Side-chain changes in a nanobody modelled against an Acinetobacter HipA-domain protein

The target was the HipA N-terminal subdomain 1 domain-containing protein from Acinetobacter.

Target sequence: MSEQKYHWYLIGYTFNDKSNNGNTRNFSIQLPLETFLPPVSKSKLNELSIIGAEWIQKNDPATQPENLFAISICYLGEMTQSQFNA

Starting nanobody binder, numbered sequentially: EVQLVESGGGVVQPGRSLRLSCAASGFRFIVYAMHWVRQAPGKGLEWIGNINWEDSTYYNPSLKSLVTISRDDSTNTLYLQMNSLRAEDTAIYYCARDTDPGGPPGTFNPELVSWGKGTLVTVSS

Co-folded model of the target and the binder:
């Protein structure tokens, strides 16, 4: 079975939750990429932040995030989805 | 609301080239993988290829030499360039958005994607 391998990243985010008095909240996502992230320029960091904004909107739509941005990028290694879930 | 509107279809002679466009709105286009799919009359869906949010492309091996997928994030537009068109390329062509932001161009799953309305391409002498 030729299962696809990905480069797995853990991307951490912070935001202020307008629906909860502007309190600071954090979350992370597990992001599989087909290639290594290129050097993380300001524009790439903005794209990663947009991914976080779309993710929280999809998975926690009651949240009203402000000032959401990526604060950490952790490389987890190259592995298949099955290996990552193991 | 996710909206995908294909355009550029029409009647074209065999051997010619055609570029289709897909205008996207209602979501942050730049972080989604996008697909092109076609359906010939009386046939099932045929996946053409995809392009991820970082512009890496993957194609159906049977079509790889004939098609090119590109995107313009500044205009929220997905493109399909088709070359050396044949009668068998007559089909309705759809664009589709993959489900997860930042997701890779993976195996196409028609039940999980958001679909465009389609544009008809007819290749006829």
């Amino acid at each position: 079975m030729s299962e696809q391998k990905y480069h797995w990243y853990l991307i951490g985010y912070t935001f202020n939750d307008k629906s909860n008095n502007g309190n600071t909240r954090n979350f992370s996502i597990q992001l599989p990429l087909e290639t290594f992230l290129p050097p993380v320029s300001k524009s790439k960091l903005n794209e990663l932040s947009i991914i976080g904004a779309e993710w929280i909107q999809k998975n926690d739509p009651a949240t009203q995030p402000e000032n959401l941005f990526a604060i950490s990028i952790c490389y987890l290694g190259e592995m298949t989805q099955s290996q990552f879930n193991a | 609301e996710v909206q995908l509107v294909e355009s550029g279809g029409g009647v074209v002679q065999p051997g010619r080239s055609l570029r289709l466009s897909c205008a996207a709105s209602g979501f942050r286009f730049i972080v989604y993988a996008m697909h092109w799919v076609r359906q010939a009359p009386g046939k099932g869906l045929e996946w053409i290829g995809n392009i991820n949010w970082e512009d890496s492309t993957y194609y159906n091996p049977s079509l790889k030499s004939l098609v090119t997928i590109s995107r313009d994030d500044s205009t929220n537009t997905l493109y399909l360039q088709m070359n050396s068109l044949r009668a068998e390329d007559t089909a309705i062509y759809y664009c589709a958005r993959d489900t997860d932001p930042g997701g890779p161009p993976g195996t196409f799953n028609p039940e999980l994607v958001s679909w465009g309305k389609g544009t008809l391409v007819t290749v006829s002498s």

All structures and outcomes described here were predicted by computer, and none was measured in an experiment.

The first mutant combined Trp53→Phe in the binder's CDR2 with Pro101→Ile in CDR3, and according to the model it likely bound far more weakly than the starting design. Trp53 had rested against target Leu33, Glu47 and Ile51, and Pro101 against the helical target residues Ile51, Glu54 and Trp55. The mutant could not be placed reliably, and the loss could not be assigned to either change.

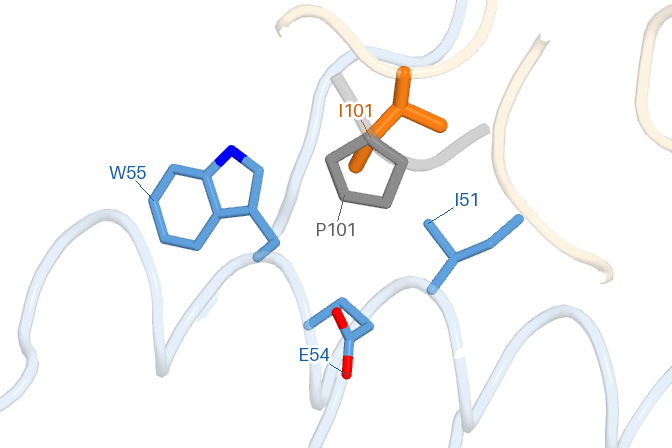
Pro101→Ile overlaid on the earlier pose, with the old side chain gray, the new one orange, and target Ile51, Glu54 and Trp55 blue. Only one of the repeated predictions is pictured each time, with dashes for its possible hydrogen bonds; the text counts only contacts that most of the models share.

Predicted binding after Gly102→Arg in CDR3 deteriorated sharply. The glycine had lightly brushed target Leu31, Pro32, Leu33 and Ile51. With arginine no dependable complex emerged, perhaps because a long, charged side chain could not fit among these nonpolar neighbours.

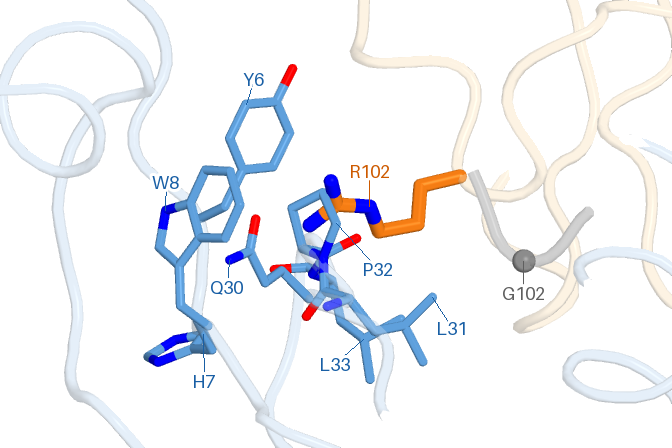
Gly102→Arg overlaid on the earlier pose, near target Tyr6, Trp8, Leu31, Pro32 and Leu33.

With Pro101→Phe alone, modelled binding suffered. Proline's compact ring had lain against target Ile51, Glu54 and Trp55, whereas the phenylalanine mutant had no clear docking position. Keeping the residue hydrophobic was apparently not enough.

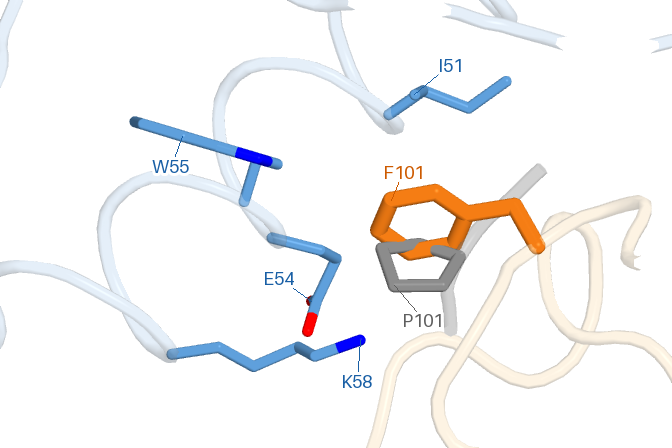
Pro101→Phe beside target Ile51, Glu54, Trp55 and Lys58.

The model indicated that Arg28→Ser in CDR1 likely enhanced binding. Arginine had leaned on target Ile50 and Glu54; serine kept contact with that glutamate and formed a hydrogen bond to it. In CDR2, Asn52 and Ser56 gained hydrogen bonds to target Glu34, and the binder's own Glu54 gained one to target Thr35. The shorter side chain may have let the whole binder settle more favorably. This mutant became the running best.

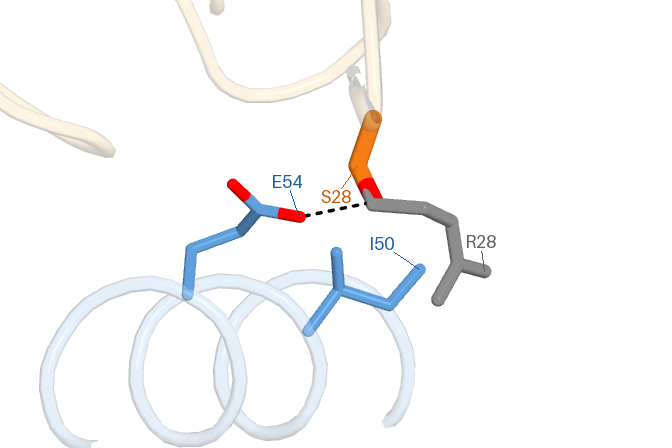
Arg28→Ser beside target Ile50 and Glu54.

After the paired CDR3 changes Gly102→Tyr and Pro105→Phe, computed binding fell far below that of the running best. Gly102 had only skimmed the target around Leu31 and Ile51, as had Pro105 at target Tyr6 and Glu34. The aromatic rings may have crowded the interface, but there was no trustworthy structure to show this or to separate their effects.

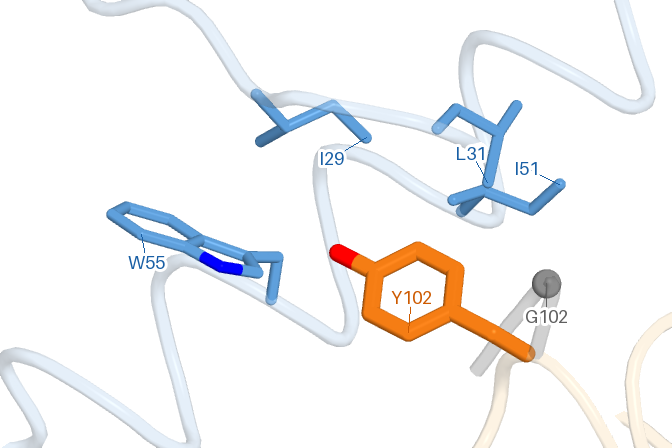
Gly102→Tyr among target Ile29, Leu31, Ile51 and Trp55.

In the case of Pro101→Tyr, predicted binding suffered severely. Proline's fit against target Ile51, Glu54 and Trp55 gave way to an uncertain placement. Like phenylalanine, tyrosine added bulk and removed the ring that restrains the backbone, and either could have mattered.

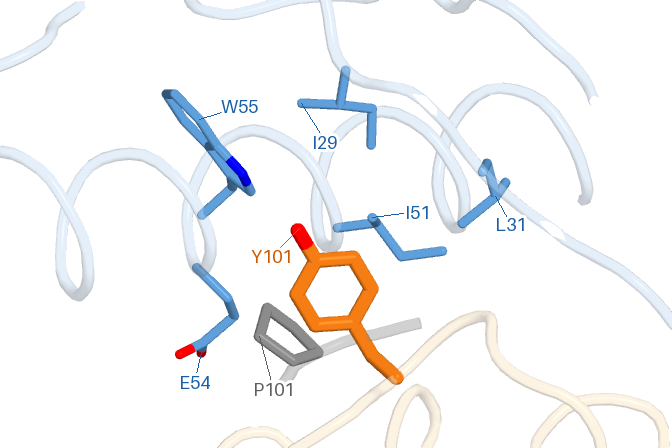
Pro101→Tyr with target Ile29, Leu31, Ile51, Glu54 and Trp55.

By the model's account, Thr99→Asn with Pro101→Arg, both in CDR3, likely diminished binding greatly. Thr99 had made a backbone hydrogen bond to target Lys58, which asparagine could in principle have kept. Suspicion therefore fell on the loss of proline from the target helix, although the mutant gave no credible complex and neither change was tested alone.

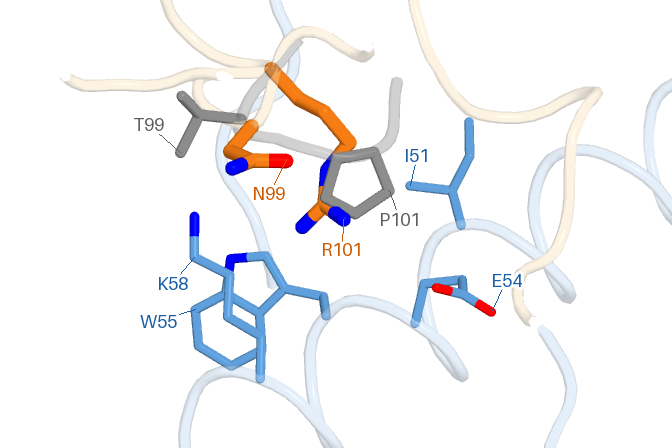
Pro101→Arg and Thr99→Asn overlaid on the earlier pose, with target Ile51, Glu54, Trp55 and Lys58.

Expected binding after the binder changes Glu54→Leu and Pro101→Val deteriorated steeply. Leucine could not reproduce the glutamate side chain's hydrogen bonding to target Thr35, and valine, though near proline in size, lacked its ring. No reliable arrangement was found, and this pair alone could not show which change was costly.

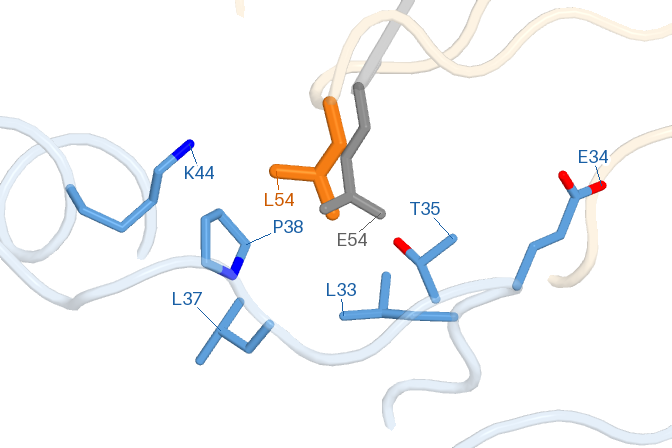
Binder Glu54→Leu near target Leu33, Glu34, Thr35, Leu37, Pro38 and Lys44.

As for Pro101→Gly, modelled binding suffered heavily, and the binder's position became uncertain. Glycine removed the surface that had met target Ile51, Glu54 and Trp55 and freed the backbone. Since small and large replacements had both lost ground, proline probably contributed its particular shape and stiffness.

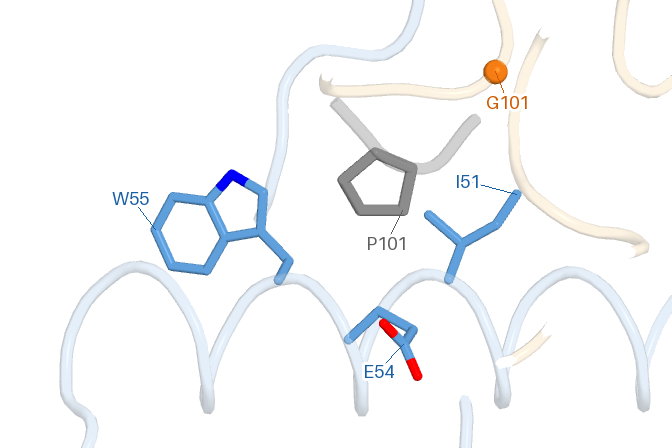
Pro101→Gly overlaid on the earlier pose, beside target Ile51, Glu54 and Trp55.

The model suggested that Phe27→Val in CDR1 likely weakened binding by a wide margin. Phe27 had only grazed target Glu54, and the mutant had no dependable placement, so the contacts did not explain the loss. An aromatic residue here often supports the fold of CDR1, a role that valine may have filled poorly.

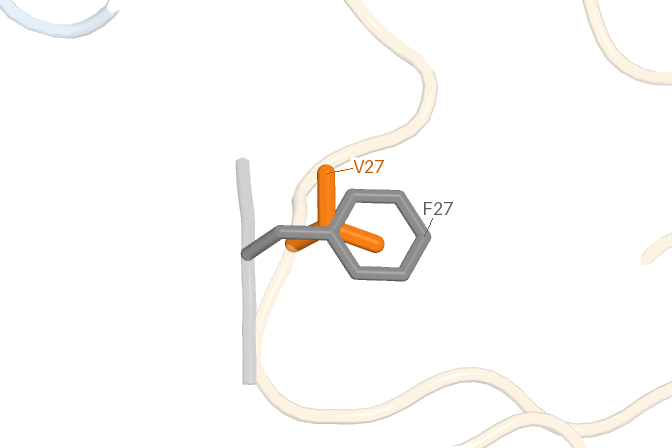
Phe27→Val overlaid on the earlier pose, with no target residue close enough to draw.

Predicted binding after Asp100→Val in CDR3 deteriorated greatly. Aspartate had formed a salt bridge with target Lys58, and the mutant yielded no convincing complex. An uncharged valine presumably left the lysine without its countercharge.

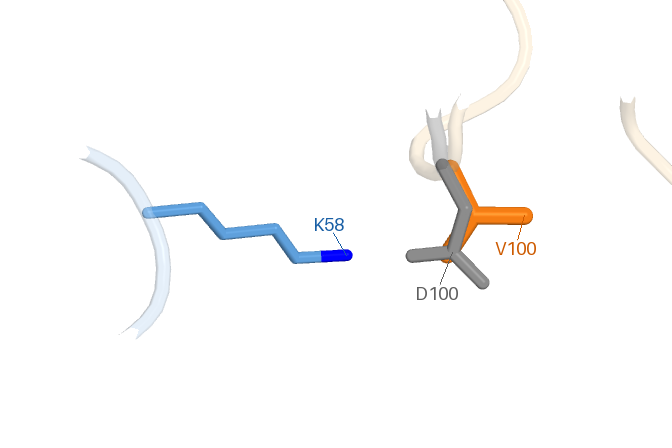
Asp100→Val overlaid on the earlier pose, beside target Lys58.

With Gly102→Ile, computed binding suffered badly. Isoleucine matched the nonpolar character of glycine's target neighbours, including Leu31 and Ile51, yet the binder could no longer be positioned with confidence. Charge alone was thus unlikely to explain the earlier arginine result; limited room or backbone geometry fitted both.

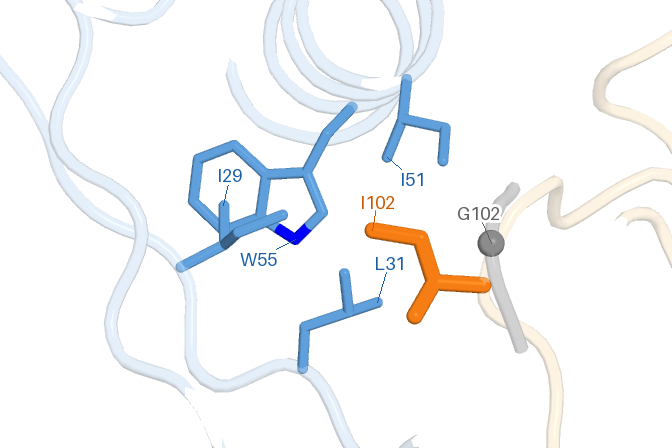
Gly102→Ile among target Ile29, Leu31, Ile51 and Trp55.

From what the model showed, Gly102→Trp likely diminished binding drastically. The largest side chain replaced glycine's glancing approach to target Leu31, Pro32, Leu33 and Ile51, and no well-defined complex resulted. This again suggested a tight space or a turn that needed glycine's flexibility.

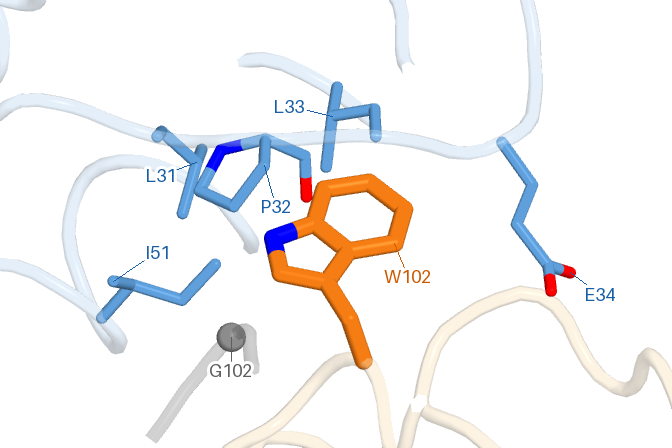
Gly102→Trp overlaid on the earlier pose, with target Leu31, Pro32, Leu33, Glu34 and Ile51.

After Tyr58→Gln in CDR2 and Thr99→Asp in CDR3, predicted binding of the target improved. Tyr58 had lain against target Glu34 and hydrogen-bonded to it, whereas glutamine scarcely reached it. Asp99 kept the backbone hydrogen bond to target Lys58 and added a negative charge near that lysine. This attraction may have helped, but the contacts showed no obvious gain and neither change was isolated. Both joined Ser28 in the new running best.

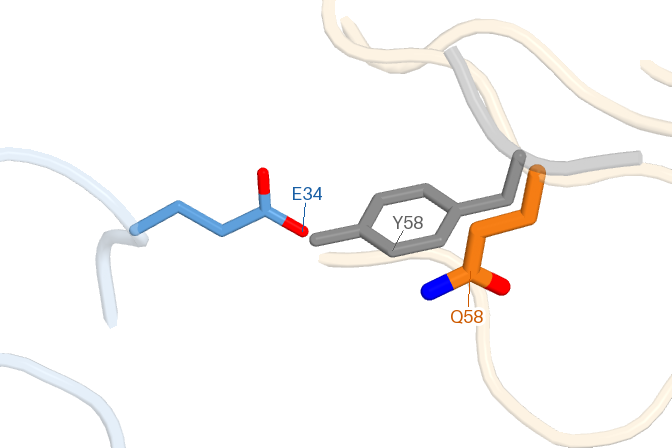
Binder Tyr58→Gln beside target Glu34.

When Trp53→Val was combined with Asp99→Trp, modelled binding suffered greatly. Valine was probably too small to span target Leu33, Glu47 and Ile51 as Trp53 had, while the new tryptophan replaced a small acid near target Lys58. The mutant's placement was unreliable, and either change could have been responsible.

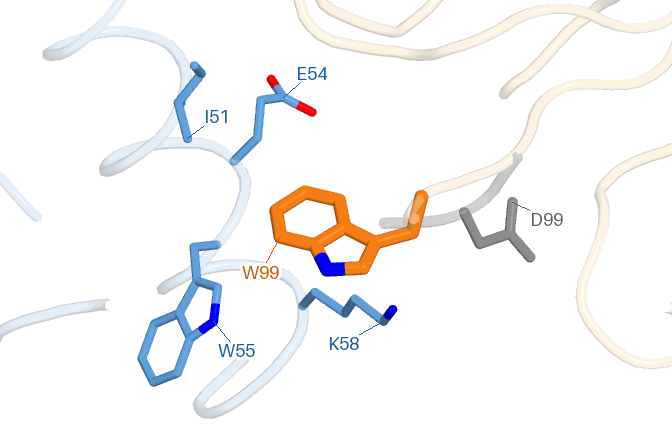
Asp99→Trp overlaid on the earlier pose, with target Ile51, Glu54, Trp55 and Lys58.

According to the model, Asp100→Gly likely diminished binding. The salt bridge from position 100 to target Lys58 dwindled to a faint contact, and binder Asp99 formed a salt bridge with the lysine instead. That substitute may explain why the loss was milder than with Asp100→Val, though the replacement residues also differed.

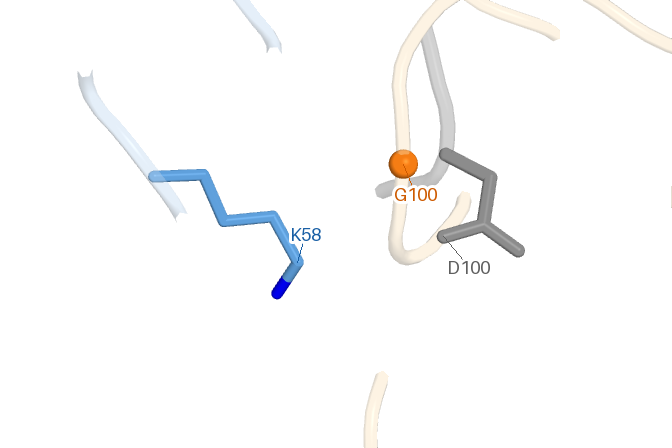
Asp100→Gly beside target Lys58.

Computed binding after Phe27→Ser and Gly102→Lys deteriorated sharply, leaving no clear binding mode. The original residues had made only marginal contact, Phe27 with target Glu54 and Gly102 with the patch around target Leu31. Both positions had already been sensitive to single changes, so both may have contributed.

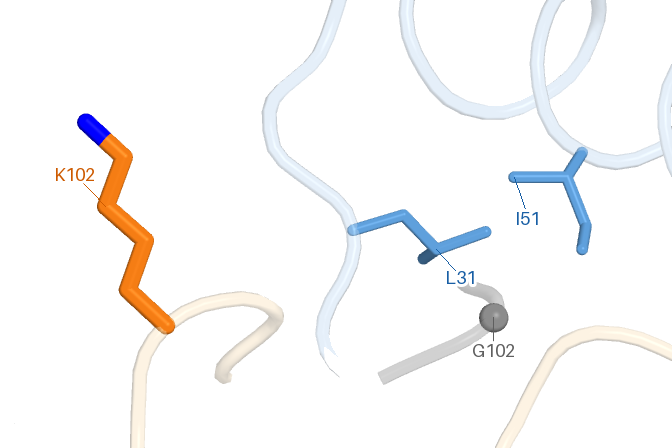
Gly102→Lys overlaid on the earlier pose, near target Leu31 and Ile51.

With the binder's Glu54→Leu on its own, predicted binding improved. This CDR2 glutamate had formed a hydrogen bond to target Thr35 and a salt bridge with target Lys44. Leucine instead nestled against target Leu33, Pro38 and Lys44. Binder Ile30 and Val31 also gained contact with target Glu47, and Trp53 with target Leu37, although Ser56 lost its hydrogen bond to target Glu34. Covering nonpolar surface seemed to be worth more here than the polar bonds surrendered, and the mutant became the running best. In hindsight, Pro101→Val had probably caused the loss when the two changes were paired.

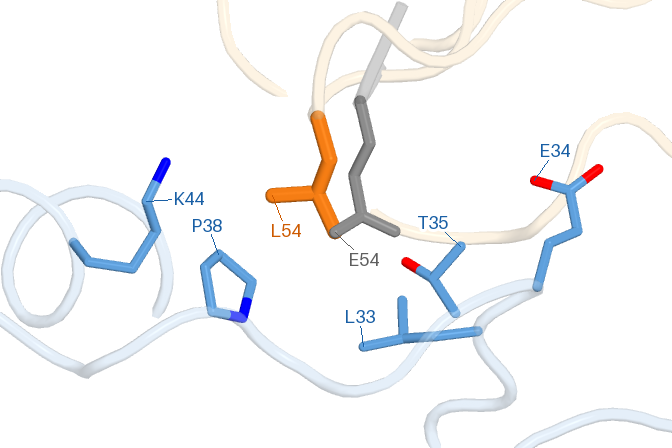
Binder Glu54→Leu with target Leu33, Glu34, Thr35, Pro38 and Lys44.

The model indicated that Ile30→Asn in CDR1 with Pro105→Tyr in CDR3 likely left binding about the same. Asparagine retained little of isoleucine's contact with target Glu47. Tyrosine lay against target Leu31 and Pro32, whereas proline had merely brushed target Glu34. Elsewhere, binder Gln58 gained packing against target Glu34, but Ser28 lost its hydrogen bond and packing with target Glu54, and Pro104 its packing with target Tyr6. The gains and losses may have cancelled, and neither change was kept.

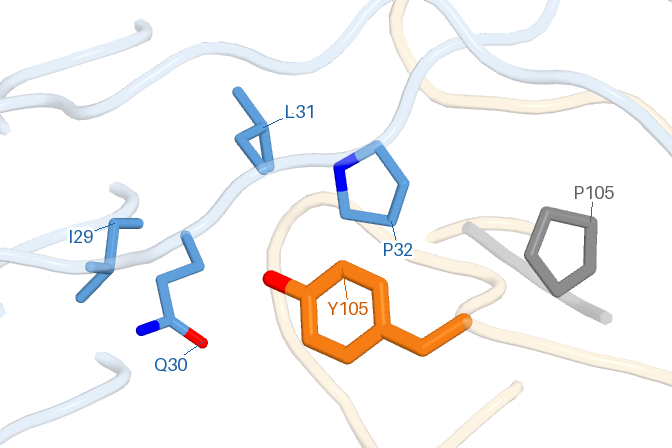
Pro105→Tyr, with the old binder overlaid on the new pose, near target Ile29, Gln30, Leu31 and Pro32.

The best design overall carried Arg28→Ser, Glu54→Leu, Tyr58→Gln and Thr99→Asp. It was predicted to bind far better than the starting design, with moderate confidence in the modelled interface.

Its sequence was: EVQLVESGGGVVQPGRSLRLSCAASGFSFIVYAMHWVRQAPGKGLEWIGNINWLDSTQYNPSLKSLVTISRDDSTNTLYLQMNSLRAEDTAIYYCARDDDPGGPPGTFNPELVSWGKGTLVTVSS

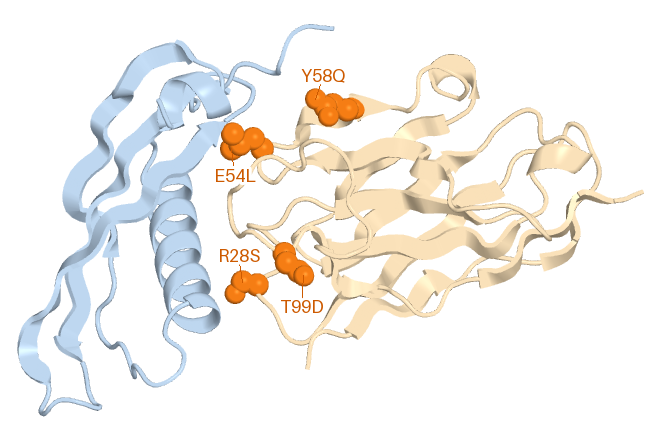
The whole final complex, with the target pale blue, the binder pale orange and the side chains that differ from the start shown as orange spheres.

The predictions favored a binder that covered the target's nonpolar surface and met nearby charges with polar partners. A large aromatic residue, Trp53, spanned target Leu33, Leu37, Glu47, Leu48 and Ile51. Beside it, leucine was preferred to glutamate at binder position 54, while the aliphatic Ile30 and Val31 met the target helix and Pro104 lay against target Tyr6, Pro32 and Glu34. The small Ser28 joined Tyr32 in hydrogen bonding to target Glu54, and the amides Asn52 and Gln58 bonded to target Glu34 in the final model. Target Lys58 was best served by an acid at binder position 100, with a backbone hydrogen bond from Asp99, although Asp99 and Gln58 were favored only as a pair.

The predictions argued most consistently against replacing Pro101 or adding bulk at Gly102, where CDR3 appeared to need a rigid ring followed by a residue with no side chain. They also disfavored removing the charge of Asp100 or the aromatic ring of Phe27 and, on the weaker evidence of paired changes, shrinking Trp53. Light contact with the target, as at Phe27 and Gly102, was no sign that a binder residue was free to change.